Shaping a minibinder against a bacterial ferredoxin

The target is a ferredoxin from Alteromonadaceae, one of a family of small iron–sulfur proteins that carry electrons.

Target sequence, possibly one domain of the full protein: MKHKVKIEPAGLEFEAEEFDSILEAAEKAGIDFPYRCRQGVCTACVCINKNGGKVSYGDMPPVITPDEEEKGYTFCCIGHALSDLVLYHPNIEK

Starting binder, 88 residues long: GKRRYRGMVLVKFPPSPDRPEFAVYARRVRENGEEFYRMKIIIVDENGNVTQKIENRKYKTKEEAKRDIERVAREYGIYEYTMYEREQ

Co-folded model of the target and the binder:
């Protein structure tokens, strides 16, 4: 199942299959998506979920603090889209 | 069985001018019918380089893991921190 992912403020859009992480889907679309650890620990891949879209981490939850959960952090390196997403990242460019 | 993460103890810091981004955590895992906590240390420096260290030691209880997490934090010069615990 495919979902649309839109990245603000850059205005990038790509499709994400549910079996790919958001990061993997971005890479397949040729987008230079930020990451460092790829393990859901650091914040380099984090986007803010703006539209209340659904993300699954399956059996591999991120290392996320309560404060980060309240801020709407989405760890894109291990998170899988389960709906259309509108995500905010300050440093992603076209 | 397959890798399963249950229960987590975490010390995590964002990067700052004086230190890299740092996380040390222990998650409960099951291998060959044995359950224990396994500790991992992740350091992301100011240039974005990631160092991962996996401790070989198996911790029988969360409390054993917590004590070692505190010791590791002190070895990295971290004396004030918040420890987060997730039960499952």
């Amino acid at each position: 199942m495919k979902h649309k992912v839109k990245i603000e403020p850059a205005g990038l859009e790509f499709e994400a299959e549910e079996f790919d992480s958001i990061l993997e889907a971005a890479e397949k679309a040729g987008i230079d998506f930020p990451y460092r650890c790829r393990q859901g620990v650091c914040t380099a891949c984090v986007c803010i979920n703006k539209n209340g879209g659904k993300v699954s981490y399956g059996d591999m939850p991120p290392v996320i603090t309560p404060d980060e959960e309240e801020k709407g952090y989405t760890f894109c390196c291990i998170g899988h889209a389960l709906s259309d997403l509108v995500l905010y990242h300050p440093n992603i460019e076209k | 069985g397959k890798r399963r993460y249950r229960g987590m103890v975490l010390v995590k810091f964002p990067p700052s001018p004086d230190r890299p981004e740092f996380a040390v955590y222990a998650r409960r895992v099951r291998e060959n019918g044995e359950e224990f906590y396994r500790m991992k240390i992740i350091i992301v420096d100011e240039n974005g380089n990631v160092t991962q260290k996996i401790e070989n030691r198996k911790y029988k209880t969360k409390e054993e893991a917590k004590r070692d997490i505190e010791r590791v934090a002190r070895e990295y010069g971290i004396y004030e921190y918040t420890m987060y615990e997730r039960e499952q």

The site lies mostly in loops. One stretch of the target supplies R36, C37, Q39, V41, C42 and T43. Another runs from G58 to T65, followed by helical P66, E68 and E69, with F75 on a nearby strand. All structures and outcomes here come from computation rather than experiment. Each design adds mutations to the baseline, the best binder so far.

Are K2→P, R38→K and I42→L likely to make the binder stickier toward the target? No, likely less sticky. Proline stiffens an early loop, while the conservative swaps in strand 3 keep a positive charge and a hydrophobic side chain. Neither this design nor the start can be placed reliably on the target, so contacts cannot explain the decline.

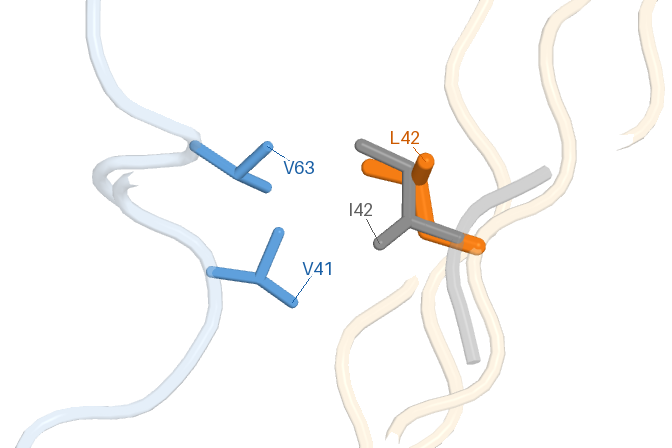
I42→L near target V41 and V63, with the old binder laid onto the new pose; old side chains are gray, new ones orange and target residues blue. Throughout, dashed lines are the polar contacts of just the one model drawn; the description keeps to bonds found in a majority of the models.

Is the variant with Y5→F, I42→R and V50→I predicted to be the better binder here? No, predicted worse. It removes a loop hydroxyl, puts a charge on strand 3 and enlarges a side chain on strand 4. Its placement remains uncertain, leaving the cause open.

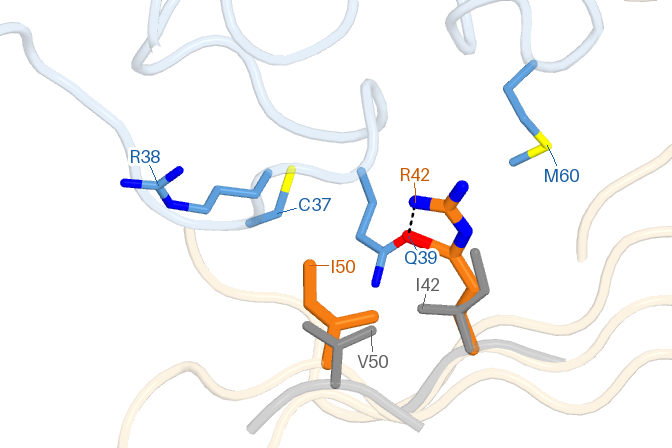
I42→R and V50→I near target C37, R38, Q39 and M60, with the old binder laid onto the new pose.

Is predicted binding worse or better with E21→L, A23→L and R27→F? Worse. Strand 2 trades two charges and a small side chain for bulky hydrophobic groups. The greasier surface still finds no dependable fit, and the start remains the baseline.

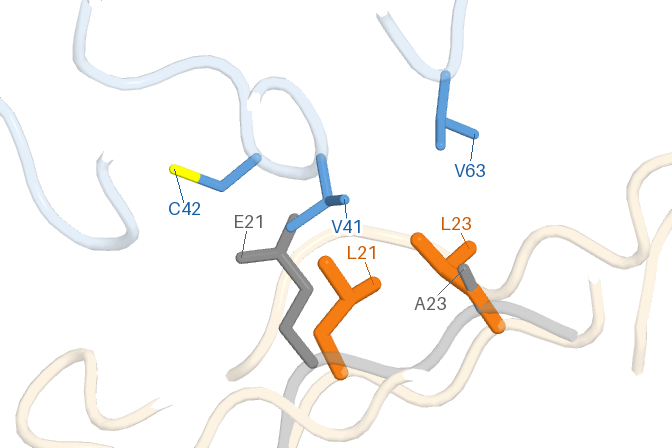
E21→L and A23→L near target V41, C42 and V63, with the old binder laid onto the new pose.

Would I41→T, I42→L and Q52→M hurt how this binder sticks to the target? No, they are predicted to help greatly, and this becomes the baseline. A well-defined complex appears, with binder L42 on strand 3 nestled against target C37, V41 and C42, a nonpolar patch suited to leucine. Binder M52 on strand 4 only grazes target Q39 and V41, and binder T41 makes no lasting contact. Leucine cannot take sole credit, since it also appears in the first design, which fares worse than the start.

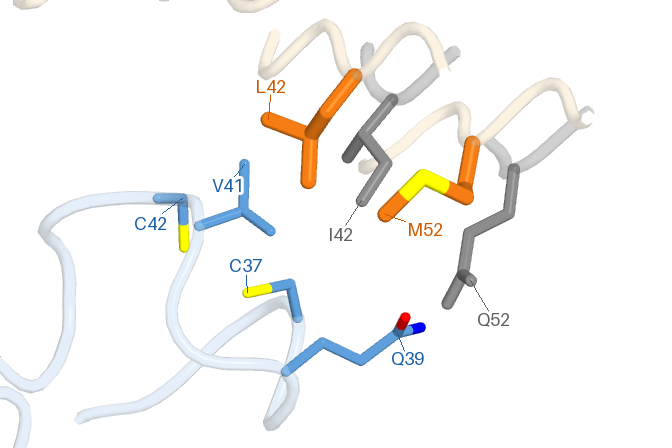
I42→L and Q52→M beside target C37, Q39, V41 and C42.

Is binding lost with M8→A, L42→E and Y84→L? Yes, predicted binding declines sharply, and the binder no longer has a clear position. In the baseline, M8 on strand 1 rests on target V63, and Y84 on strand 5 covers target T65 and P66. Shrinking both while bringing a charge to the nonpolar patch probably undermines packing across the site.

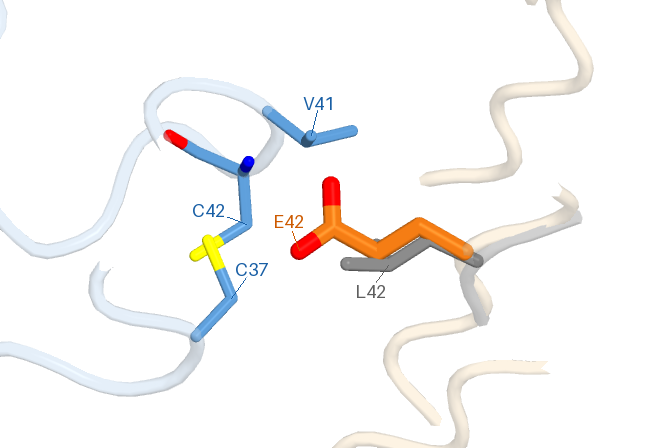
L42→E beside target C37, V41 and C42, with the variant laid onto the earlier design's pose.

What's the binding verdict on V50→Y? Indifferent: no real change is predicted. Valine on strand 4 already leans on target R36. Tyrosine also reaches target C37, and binder M52 settles against target V41, but the added contact brings no clear benefit, so valine stays.

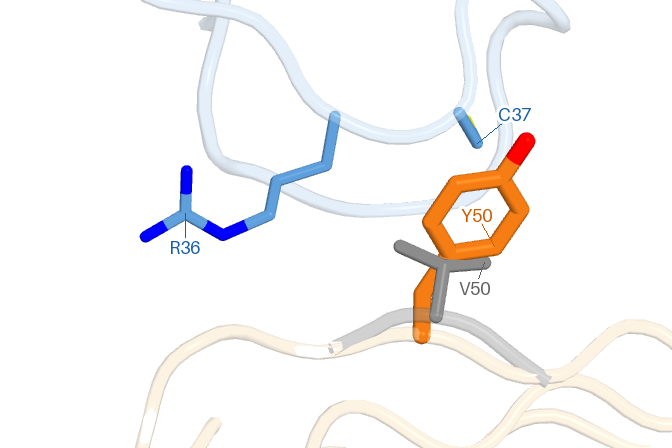
V50→Y beside target R36 and C37.

Is R38→K likely to make the binder stickier? Yes, it is predicted to be stickier, and it joins the baseline. Both side chains are positive, and neither keeps contact with the target from this spot on strand 3, so the contacts do not explain the gain.

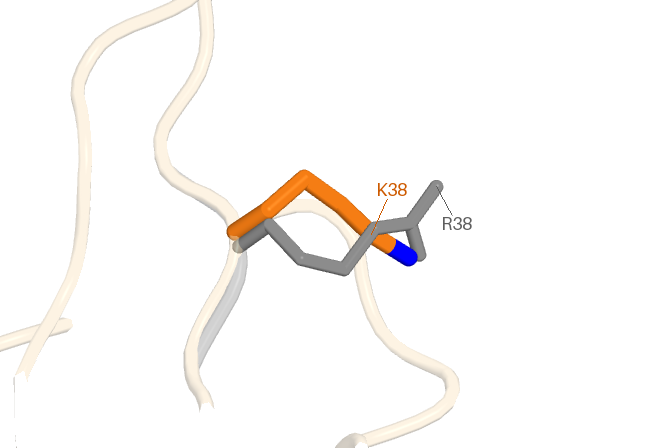
R38→K, with no target residue close enough to draw.

Is the variant with L10→F, L42→I and M52→Q predicted to be the better binder? No, predicted comparable, and the baseline stands. On strand 1, phenylalanine extends leucine's contact with target V63 to I64 and T65. Isoleucine keeps target V41 but gives up C37 and C42. Binder Q52 and K40 gain hydrogen bonds to target Q39, while binder K12 stops pressing against target T65 and E68. These gains and losses may cancel.

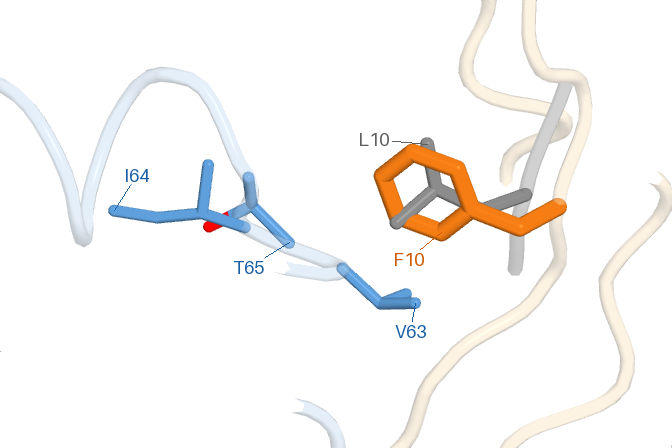
L10→F beside target V63, I64 and T65.

Is predicted binding worse or better with L10→R, K12→A and R27→H? Far worse, with no reliable placement. In the baseline, K12 on strand 1 hydrogen-bonds to the backbone of target V41 and V63 and forms a salt bridge with target E68; alanine can do neither. Binder R27 on strand 2 lies against target M60 and bonds to the backbone of P61, which histidine may be too short to reach. Arginine at binder position 10 also brings a charge toward hydrophobic target V63. Any of these could contribute.

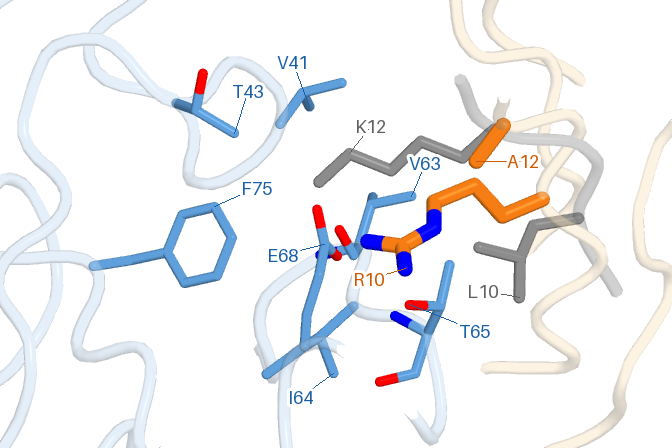
L10→R and K12→A near target V41, V63, T65 and E68, with the variant laid onto the earlier design's pose.

Would E21→R, A23→R and Y84→F hurt how this binder sticks? Yes, they are predicted to hurt badly, leaving the complex ill-defined. Binder E21 on strand 2 sits against target C42 and T43 and hydrogen-bonds to the threonine's side chain and backbone. Arginine reverses its charge, and a second arginine may crowd the space where binder A23 just brushes target V41. Phenylalanine keeps the ring that meets target T65 and P66, but the cost of losing the hydroxyl cannot be separated out.

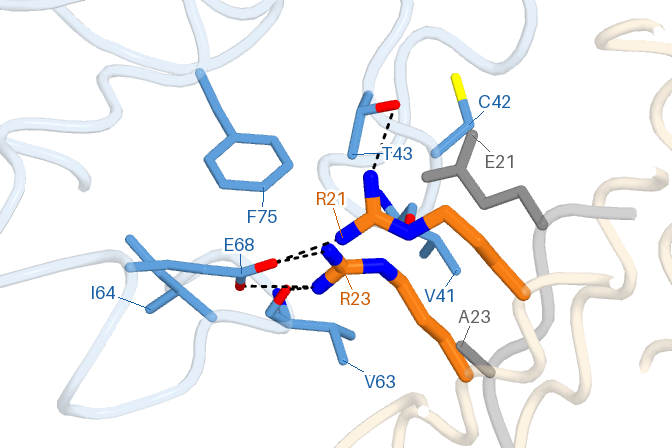
E21→R and A23→R near target V41, C42, T43 and V63.

Is binding lost with E21→Q alone? Yes, modelled binding declines. Glutamine still touches target C42 and bonds to the backbone of T43, but loses glutamate's packing against that threonine and the bond to its side chain. Since the two residues are similar in size, the target's hydroxyl seems to prefer a carboxylate as its partner.

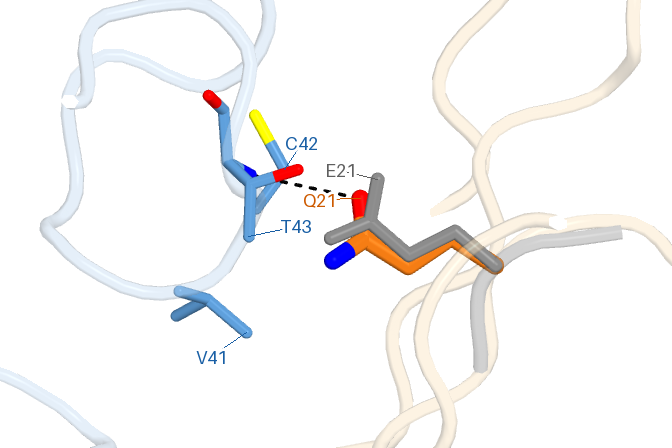
E21→Q beside target V41, C42 and T43.

What's the binding verdict on K12→N? Unfavorable: much weaker predicted binding, with no settled position on the target. Lysine's long chain runs along target V63, T65 and E68 and delivers a positive tip to backbone oxygens and the E68 carboxylate. Asparagine can hydrogen-bond but is short and neutral, so reach, charge or both probably matter, which also fits the earlier design containing alanine here.

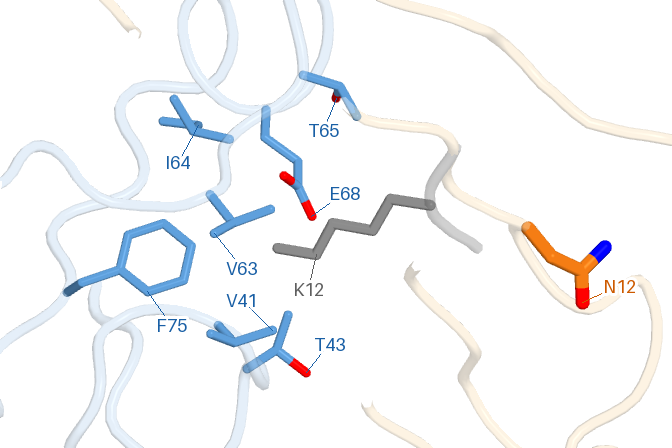
K12→N near target V41, V63, T65 and E68, with the variant laid onto the earlier design's pose.

Are K2→P, D68→G and Q88→F likely to make the binder stickier? Yes, it is expected to be stickier, and all three enter the baseline. At the binder's tail, glutamine hardly reaches target P61, whereas phenylalanine lies against P61 and I64, nonpolar partners that suit a ring. Binder R86 trades packing on target I64 for a hydrogen bond to its backbone and contact with P66. Binder P2 only skims target D59, and binder position 68, in the helix, has no stable contact before or after. Phenylalanine is a plausible contributor, though no design isolates it.

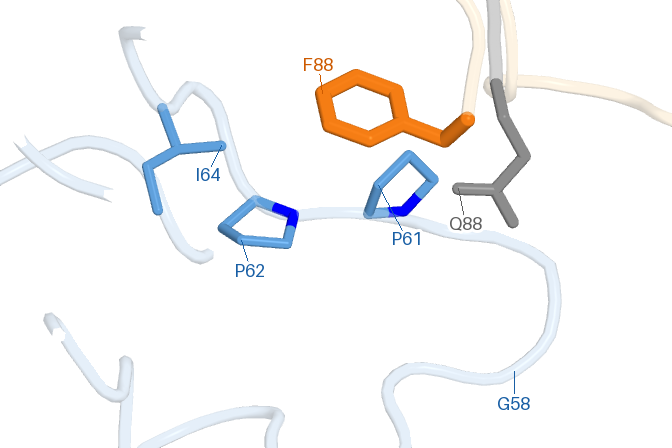
Q88→F beside target G58, P61, P62 and I64.

Is the L42→P variant predicted to be the better binder? No, predicted far worse. Leucine's packing with target C37, V41 and C42 disappears. Binder K12 also loses its bond to the backbone of target V41, and binder V50 leaves target R36. Proline lacks a backbone amide hydrogen and fits strands poorly, so distortion of strand 3 may explain the wider damage.

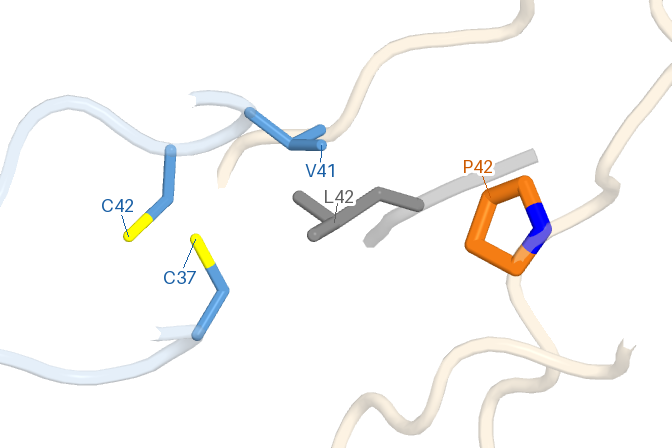
L42→P beside target C37, V41 and C42.

Is predicted binding worse or better with E21→Y, L42→I and F88→Q? Far worse. Tyrosine contacts target V41 and C42 and bonds to the V41 backbone, but abandons T43. Isoleucine again reaches only target V41, glutamine lets go of target P61 and I64, and binder R86 reverts to its earlier contacts. New packing by binder K12 and M52 on target V63 and Q39 does not compensate. Because isoleucine appears in an earlier comparable design, the other mutations may bear more of the cost.

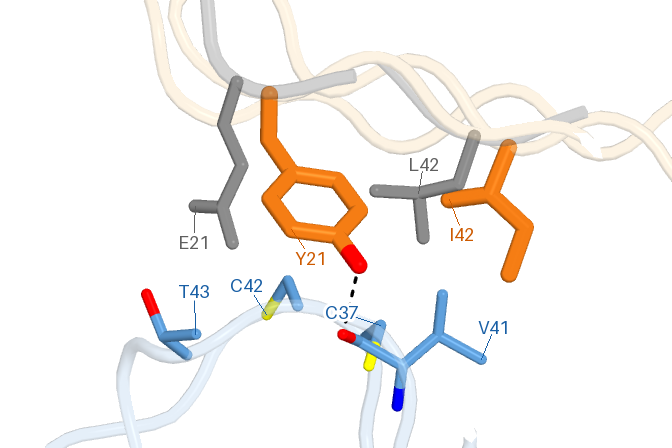
E21→Y and L42→I beside target C37, V41, C42 and T43.

Would L42→Y, V44→W and M52→S hurt how this binder sticks? Yes, they are predicted to hurt a great deal. Of leucine's partners, tyrosine retains only target V41. Nearby on strand 3, tryptophan spreads over target R36, V41 and C42, where valine merely grazes C42, while serine drops methionine's faint contacts. Binder E21 gains a salt bridge to target R36 but loses packing on T43, and binder V50 parts from R36. The large rings may rearrange a patch that smaller side chains fit better.

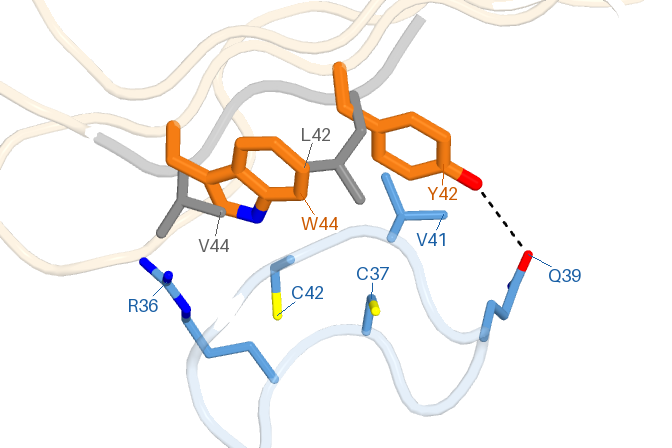
L42→Y and V44→W beside target R36, C37, Q39, V41 and C42.

The best design overall carries K2→P, R38→K, I41→T, I42→L, Q52→M, D68→G and Q88→F. It is predicted to bind far better than the start, with a confidently modelled interface.

Final sequence: GPRRYRGMVLVKFPPSPDRPEFAVYARRVRENGEEFYKMKTLIVDENGNVTMKIENRKYKTKEEAKRGIERVAREYGIYEYTMYEREF

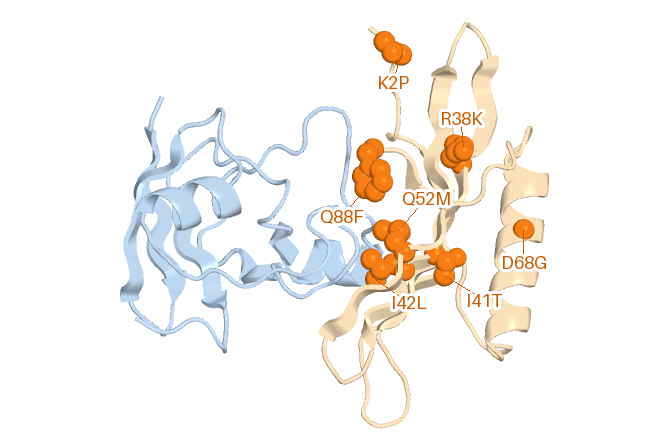
The whole final complex, with the target pale blue, the binder pale orange and side chains that differ from the start as orange spheres.

The predictions favor a binder whose strands meet the target's loops with well-placed polar groups and fitted hydrophobic ones. Single mutations give the clearest support to a long, positive lysine at binder position 12, facing target E68 and nearby backbone, and to glutamate at 21, facing target T43. Leucine at binder position 42 covers target C37, V41 and C42 most fully, although isoleucine is tolerated in one combination. Lysine at binder position 38 is favored for reasons the contacts do not reveal.

Less directly supported are nonpolar binder side chains at 8, 10 and 25 around target V63, valine or tyrosine at 50 against target R36, and aromatic rings at 5, 84 and 88 along target M60 to P66. Binder arginines at 6, 27 and 86 bond to the target's backbone, with R6 and R86 also pairing with target D59 and E69, respectively. The predictions argue against a short, neutral residue at binder position 12, loss of the carboxylate at 21, and proline at 42, as well as the combinations that put a charge or a large ring at 42. Extra contact alone does not ensure better predicted binding.